The target was the bacterial addiction module toxin RelE.

Target sequence: MAYRIVLKKKAEKELGKIPKGERYKVLAVIAELAREPYLGKKLEGEFAGLYSIRVWPYRMIYTIYKKELLIIIIRIGHRQGVYK

Starting nanobody, numbered sequentially along the chain: QVQLVESGGGLVQAGGSLRLSCAASGRTSSIYYMGWFRQAPGKEREFVAAINRIVGPTYYADSVKGRFTISRDNAKNTVYLQMNSLKPEDTAVYYCAAWGPGPDLGSSDEDPDYWGQGTQVTVSS

Backbone model:
Amino acid sequence: MAYRIVLKKKAEKELGKIPKGERYKVLAVIAELAREPYLGKKLEGEFAGLYSIRVWPYRMIYTIYKKELLIIIIRIGHRQGVYK
Amino acid sequence: QVQLVESGGGLVQAGGSLRLSCAASGRTSSIYYMGWFRQAPGKEREFVAAINRIVGPTYYADSVKGRFTISRDNAKNTVYLQMNSLKPEDTAVYYCAAWGPGPDLGSSDEDPDYWGQGTQVTVSS
């Protein structure tokens, strides 16, 4: 059962800043998240309830709404910058 | 925990080929990238190649592009490094490395989470 994927406005803008030749790998990982929503690492502490997944040199931050079968991509960017 | 075991190292003449293997065991569901670093005597450890578990890109150091190929067998949790057209400067200890889906906050994204013990590759002229 596949989840729907929605990018927040900030994540859409961040994806658009990634060079065109690099975007396909981010999109491929997003597609895989729809099939395996829990692939990422569950974050702790002040970011509890969110997930992080690597797509070098980038990272994505997302959350899962299990009842709605929905994943919201919150951020797409370089490592520490995405936690702000 | 994750354990990484390398094999396939050895002595080979310049121009020859070797295939390295790295088998992962333990909590292998926590592995997203696997790859290789190498360290020649008197030099810093350097990145060689990496591949991820999800269908997607491979990554190579410029010094090995076109000569080395990384591949994976997800059913065996194993990655391979096919090294062709070997040169004496490829002589090094080759280390298998693995990264999880993401580091904890504040950790470097480039540092592997797991390392193997290393296997020696020696290329004679």
């Amino acid at each position: 059962m596949a989840y729907r994927i929605v990018l927040k406005k900030k994540a859409e803008k961040e994806l658009g800043k990634i060079p065109k030749g690099e975007r396909y790998k981010v999109l491929a990982v997003i597609a895989e998240l729809a099939r395996e929503p829990y692939l990422g690492k569950k974050l702790e502490g002040e970011f509890a309830g969110l997930y992080s997944i690597r797509v070098w040199p980038y990272r994505m931050i997302y959350t899962i709404y299990k009842k709605e079968l929905l994943i919201i991509i919150i951020r797409i960017g370089h490592r520490q910058g995405v936690y702000k | 925990q994750v354990q990484l075991v390398e094999s396939g190292g050895g002595l080979v003449q310049a121009g020859g080929s070797l295939r390295l293997s790295c088998a992962a065991s333990g909590r292998t569901s926590s592995i997203y990238y696997m790859g290789w670093f190498r360290q020649a005597p008197g030099k810093e450890r350097e990145f060689v190649a990496a591949i991820n578990r999800i269908v997607g890109p491979t990554y190579y150091a410029d010094s090995v592009k076109g000569r080395f190929t990384i591949s994976r067998d997800n059913a065996k949790n194993t990655v391979y490094l096919q090294m062709n057209s070997l040169k004496p400067e490829d002589t090094a200890v080759y280390y298998c490395a693995a990264w999880g889906p993401g580091p904890d906050l504040g950790s470097s994204d480039e540092d592997p989470d797991y390392w193997g013990q290393g296997t020696q590759v020696t290329v004679s002229s």

All structures and binding effects described here were computed rather than measured, and remain predictions however plausible they appear.

In round 1, the binder mutations Tyr33Trp/Pro101Trp ranked lower than the starting design, which remained the parent sequence. Neither version could be placed reliably on RelE, so no contacts explained the result, and the effects of the CDR1 and CDR3 tryptophans could not be separated.

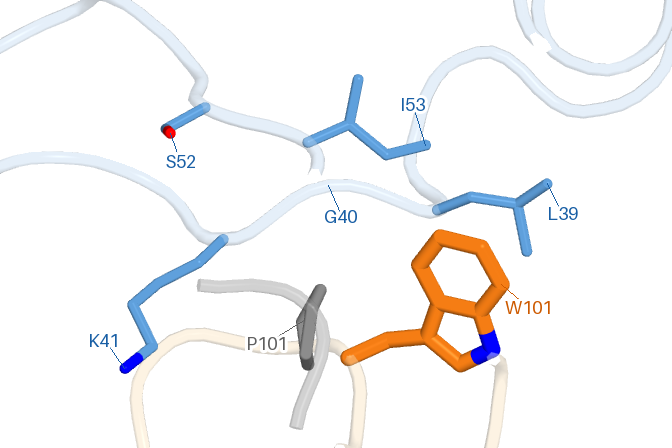
Pro101Trp near target Leu39, Lys41 and Ile53, with the old side chain in gray, the new one in orange and target residues in blue. In every panel, a dashed line is a polar contact in that particular model; only those that persist from model to model count as bonds in the text.

Round 2 introduced Tyr32Leu in CDR1, which ranked higher and was carried forward. The binder now adopted a defined binding mode, with Leu32 resting against Ile53 and Arg54 on a target strand. Leucine plausibly suited the nonpolar surface formed by the isoleucine and the arginine's hydrocarbon stem, although the uncertain starting complex prevented a direct comparison with tyrosine.

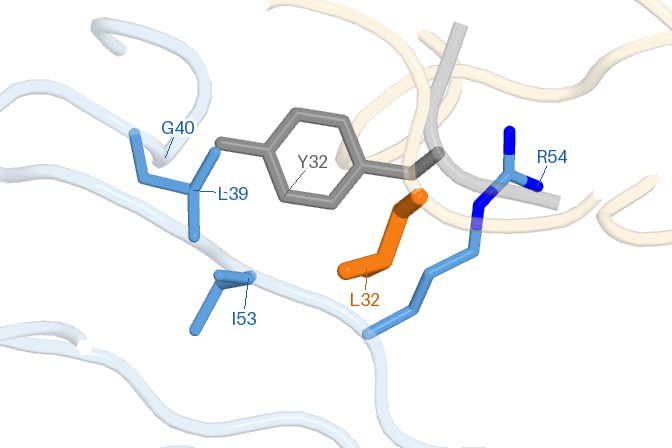
Tyr32Leu beside target Leu39, Gly40, Ile53 and Arg54.

Pro101Leu, in round 3, was predicted to be strongly deleterious. In the parent sequence, this CDR3 proline lay against the target loop of Leu39, Gly40 and Lys41 and formed a main-chain hydrogen bond with the backbone of target Arg54. The variant had no reliable placement, suggesting that leucine gave up proline's shape and rigidity without supplying a compensating contact.

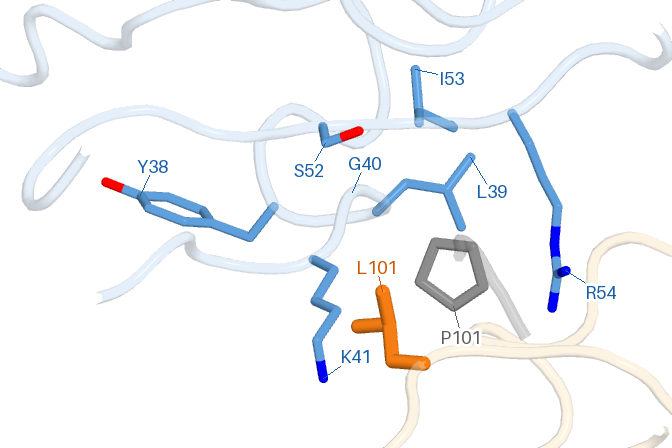
Pro101Leu laid onto the earlier design's pose, near target Leu39, Gly40, Lys41 and Arg54.

With Gly100Pro in round 4, predicted affinity fell sharply. The backbone of binder Gly100 had hydrogen-bonded to target Arg54, and the mutant's binding mode was uncertain. Proline restricts backbone angles and lacks an amide hydrogen, so it may have prevented the CDR3 conformation that glycine allowed.

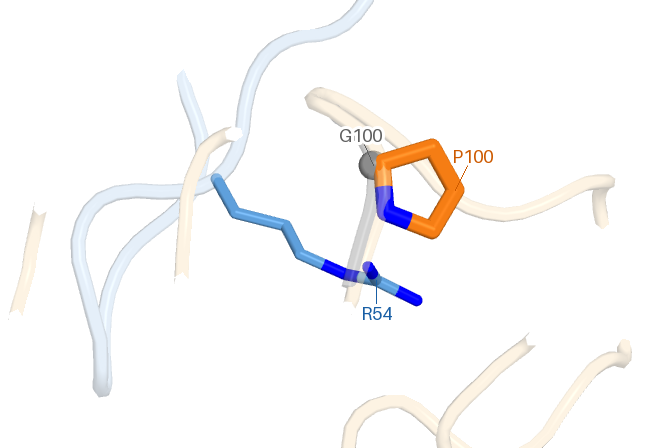
Gly100Pro next to target Arg54.

Round 5 combined Ala50Ser/Ile54Ser in CDR2 and ranked worse. Binder Ala50 had only grazed target Trp56, whereas binder Ile54 had leaned on Ala28, Val29 and Glu32 of a target helix. The double mutant could not be positioned with confidence. Loss of nonpolar packing against the helix was a reasonable explanation, but neither serine was tested alone.

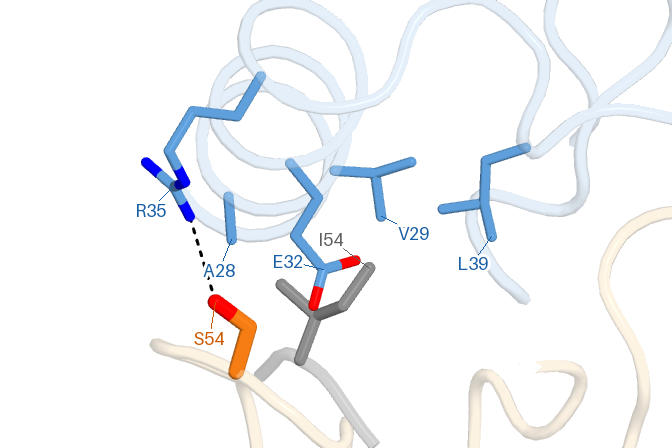
Ile54Ser facing target Ala28, Val29 and Glu32.

In round 6, Ser29Gly was predicted to be neutral and was not retained. Both serine and glycine at this CDR1 position made only marginal contact with target Leu39, consistent with a side chain that contributed little. Binder Ala50 settled against target Trp56 without an evident benefit.

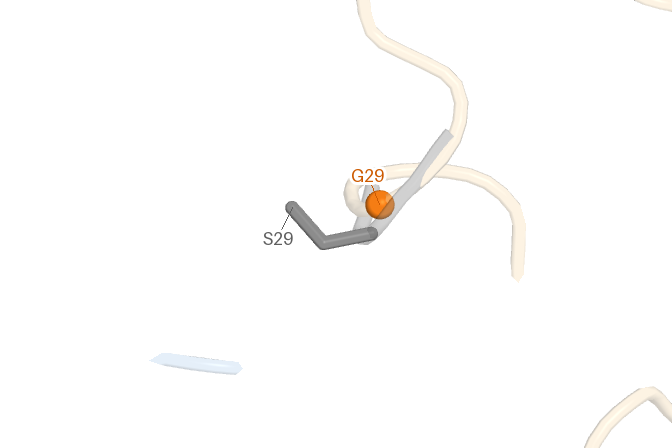
Ser29Gly, with no target residue close enough to be drawn.

The CDR3 pair Gly100Ser/Asp113His ranked lower in round 7. Both original residues had engaged target Arg54, Gly100 through its backbone and Asp113 through a salt bridge, and the variant lacked a well-defined complex. Removal of the negative charge, reduced backbone freedom at position 100, or both could have been responsible.

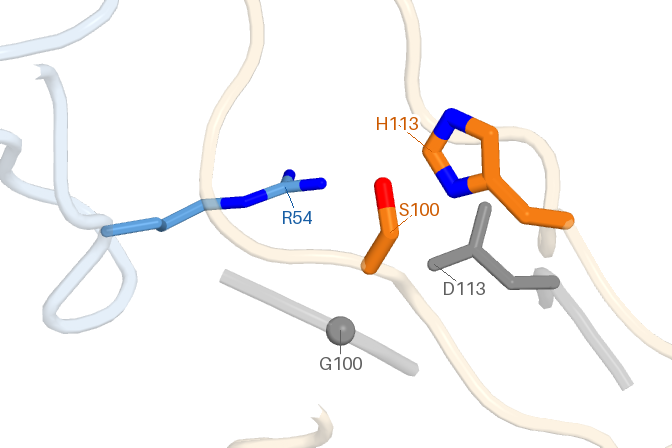
Gly100Ser/Asp113His around target Arg54.

Round 8 tested Pro57Arg/Pro101Val, which ranked far worse. Binder Pro57 had rested on target Tyr24, and Pro101 on the target loop from Leu39 to Lys41, but the mutant's placement was unresolved. Arginine may have been poorly suited to a surface that included target Lys25, while valine may have shared the shortcomings of leucine at position 101.

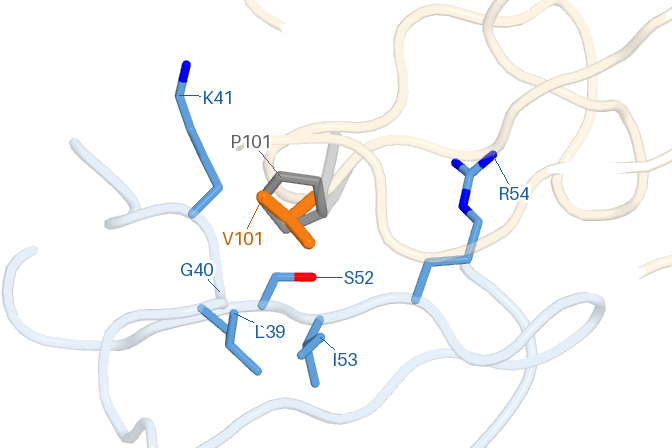
Pro101Val near target Leu39, Gly40, Lys41 and Arg54.

Pro101Thr was predicted to be harmful in round 9. Threonine preserved the backbone hydrogen bond with target Arg54 and the packing against Leu39 and Gly40, but lost the contact with Lys41. Binder Pro57 also parted from target Tyr24. New contacts from binder Pro103 to target Arg54 and from the binder Ser107 backbone to target Arg79 apparently did not compensate.

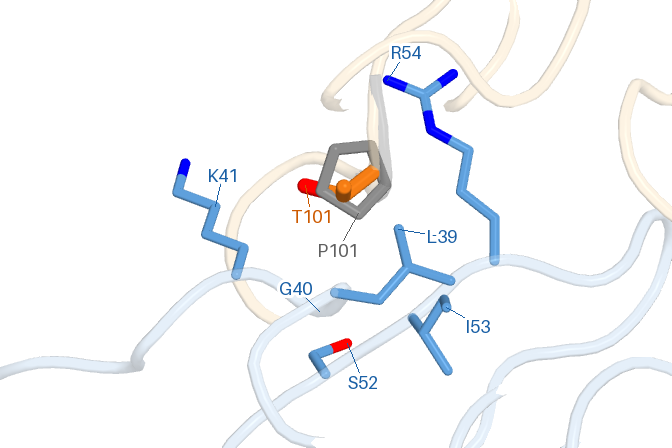
Pro101Thr alongside target Leu39, Gly40, Lys41 and Arg54.

In round 10, Pro101Tyr raised predicted affinity and joined Tyr32Leu in the parent sequence. Tyrosine kept the backbone bond with target Arg54 and the contact with Leu39, while exchanging Gly40 and Lys41 for the hydrophobic Val29 and Ile53. Its ring probably spanned this patch in a way that leucine, valine and threonine could not. Nearby, binder Leu32 shifted from target Ile53 and Arg54 to Val29, and binder Arg53 lost a salt bridge with target Glu36. Binder Pro103 and Asp109 gained packing against target Arg54 and Trp56, respectively.

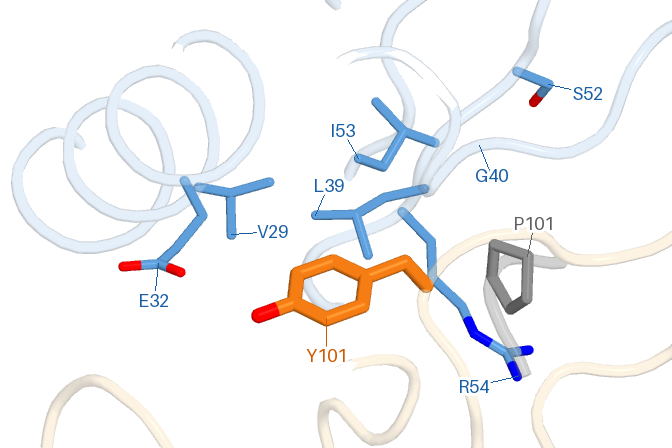
Pro101Tyr among target Val29, Leu39, Ile53 and Arg54.

Leu105Ser ranked far lower than the new parent sequence in round 11. The CDR3 leucine had lain against target Tyr83, and with serine the binder no longer had a dependable orientation. So large an effect from a single small, polar replacement suggested that Leu105 served as a hydrophobic anchor.

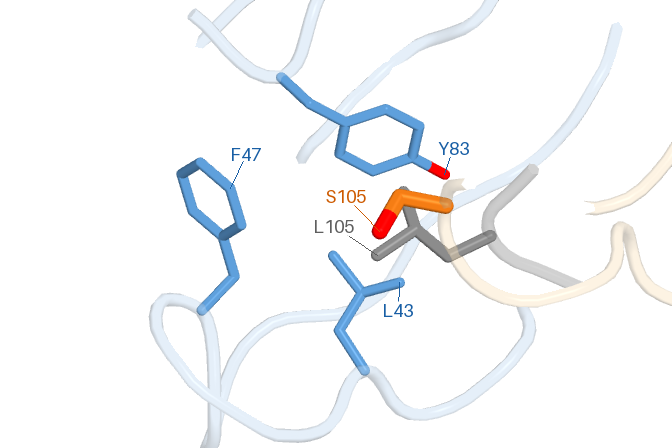
Leu105Ser near target Leu43, Phe47 and Tyr83.

Round 12 paired Leu105Tyr/Asp109Gly and was predicted to be highly deleterious. Tyr105 retained contact with target Tyr83 and also reached Leu43 and Phe47. However, binder Asp109 had formed salt bridges with target Arg54, Arg59 and Arg79 and touched Trp56, whereas glycine offered only backbone hydrogen bonds to Arg54 and Trp56. The loss of charge pairing was the likelier cause, although a penalty from tyrosine could not be excluded.

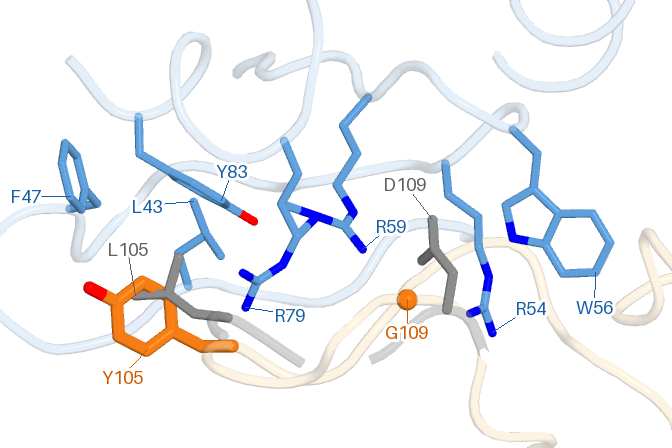
Leu105Tyr/Asp109Gly with target Phe47, Arg54, Arg59, Arg79 and Tyr83.

For Tyr33Ser/Ile54Phe in round 13, predicted affinity fell steeply. Binder Tyr33 had both packed against target Trp56 and hydrogen-bonded to its backbone, while binder Ile54 had contacted target Glu32. No trustworthy arrangement emerged for the variant. Serine was probably too short to fill either role of tyrosine, and phenylalanine may have crowded the target helix.

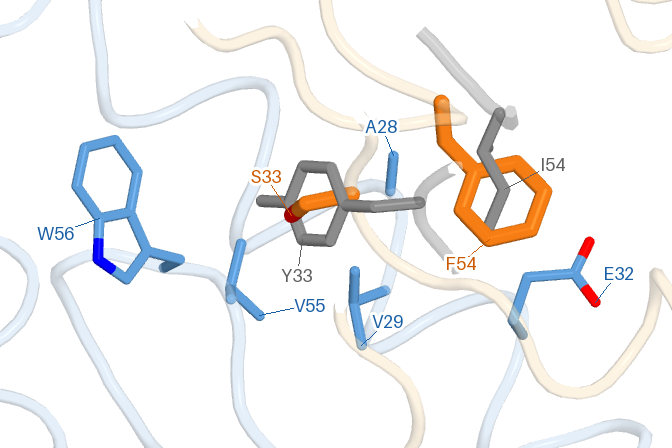
Tyr33Ser/Ile54Phe beside target Val29, Glu32 and Trp56.

Pro103Gly/Gly106Asp ranked better in round 14, and both mutations were kept. Binder Pro103 had sat against target Ile53, Arg54 and Arg59, whereas Gly103 made only glancing contacts. Asp106 brushed target Arg79 from a position that previously had no stable partner. The clearer gains were in neighboring residues: the backbones of binder Gly102 and Asp104 hydrogen-bonded to target Arg54 and Arg59, respectively, and binder Leu105 reached target Leu43. Added flexibility may have let CDR3 settle, and the extra negative charge may have suited the basic surface, but neither effect was isolated.

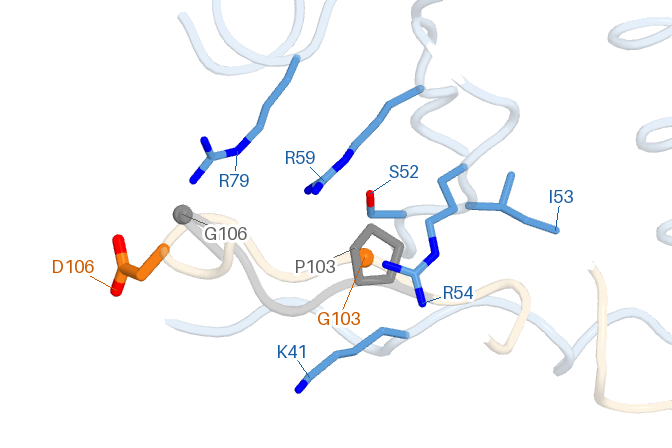
Pro103Gly/Gly106Asp near target Ile53, Arg54, Arg59 and Arg79.

In round 15, Tyr101Ala ranked much worse. Alanine maintained the backbone bond with target Arg54 but contacted Gly40 in place of Val29, Leu39 and Ile53. Binder Leu32 moved from target Val29 back to Ile53, and binder Pro57 and Gly102 lost their respective contacts with target Tyr24 and Arg54. Gains by binder Tyr33 and Tyr59 did not offset these changes, supporting a central role for the aromatic side chain at position 101.

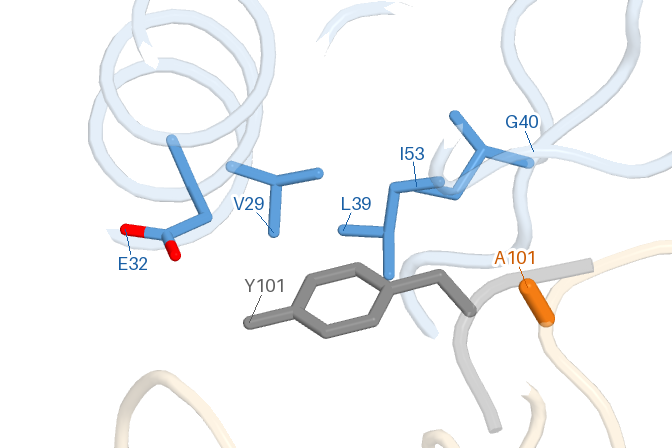
Tyr101Ala facing target Val29, Leu39, Gly40 and Ile53.

Tyr101Ala/Asp104Ser, in round 16, was predicted to be very harmful. Ala101 touched target Gly40 and Ile53 but again failed to reach Val29 and Leu39. Ser104 kept the backbone hydrogen bond to target Arg59 while losing aspartate's packing and salt bridge with target Lys41, and binder Leu105 withdrew from target Leu43. Because Tyr101Ala alone had carried a large penalty, this result said little about the serine.

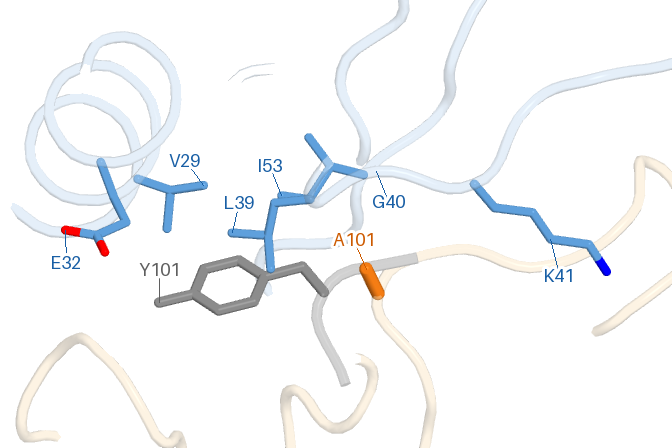
Tyr101Ala in the double mutant, near target Val29, Leu39, Lys41 and Ile53.

Round 17 introduced Asp104Ser/Ser108Arg, which ranked higher and was retained. The salt bridge with target Lys41 disappeared, but the Ser104 backbone hydrogen-bonded to target Tyr83 as well as Arg59. Binder Ser108 had skimmed target Arg54, and Arg108 found no consistent partner. Binder Gly103 gained a main-chain bond with target Ser52, and binder Leu32 and Ser107 gained packing against target Arg54 and Gln80, respectively. Contacts were lost between binder Val55 and target Ala28, the Leu105 backbone and target Arg79, and Asp109 and target Trp56. A rearrangement of CDR3 may have produced the benefit, which could not be assigned to either mutation.

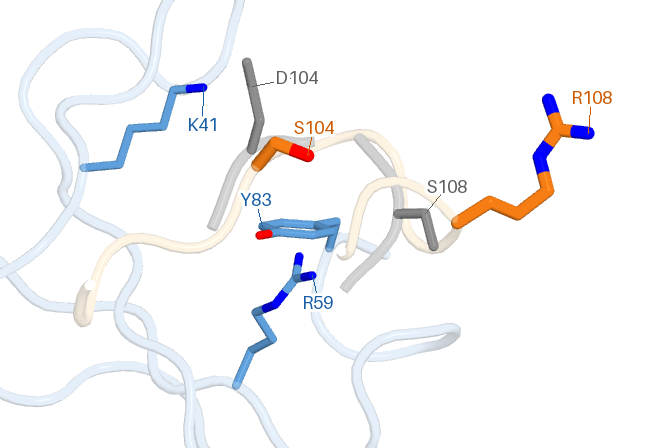
Asp104Ser/Ser108Arg with target Lys41, Arg59 and Tyr83.

The best design carried Tyr32Leu/Pro101Tyr/Pro103Gly/Asp104Ser/Gly106Asp/Ser108Arg. It ranked far higher than the starting nanobody, and its interface was predicted with confidence.

Final sequence: QVQLVESGGGLVQAGGSLRLSCAASGRTSSILYMGWFRQAPGKEREFVAAINRIVGPTYYADSVKGRFTISRDNAKNTVYLQMNSLKPEDTAVYYCAAWGYGGSLDSRDEDPDYWGQGTQVTVSS

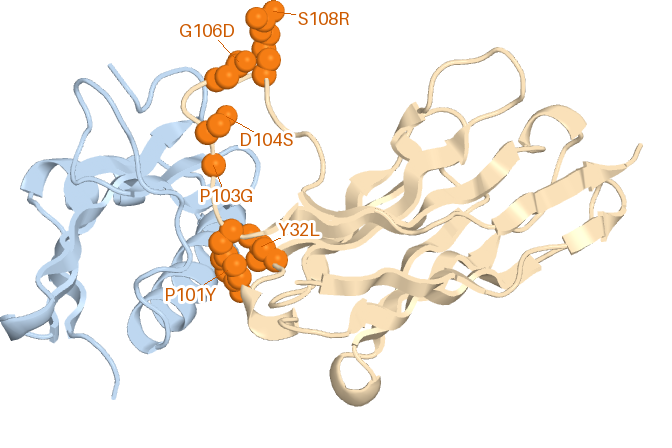
The final complex, with RelE in pale blue, the binder in pale orange and side chains that differ from the start as orange spheres.

Overall, the predictions favored a binder that surrounded the RelE strand bearing Ile53 and Arg54 with hydrophobic packing, backbone hydrogen bonds and acidic side chains. Single mutations supported tyrosine at binder position 101, covering target Val29, Leu39 and Ile53; leucine at 32, against target Val29 and Arg54; and a hydrophobic residue at 105, against target Leu43, Phe47 and Tyr83. In the final model, binder Tyr33, Ala50, Tyr59 and Trp99 also gathered around target Trp56, while binder Val55 and Pro57 covered target Tyr24.

The preferred CDR3 had glycines at 100, 102 and 103, whose backbones bonded to target Arg54 or Ser52, and presented carboxylates to the target's arginine cluster. Binder Glu110 ultimately formed the salt bridges with target Arg54, Arg59 and Arg79 that Asp109 had made earlier, and binder Asp113 also paired with Arg54. The salt bridge to target Lys41 appeared dispensable. The predictions disfavored small or aliphatic replacements at binder position 101, proline at 100 and serine at 105. With less certainty, because the evidence came from paired mutations, they also argued against removing the acids at binder positions 109 and 113 or replacing binder Tyr33, Ile54 and Pro57.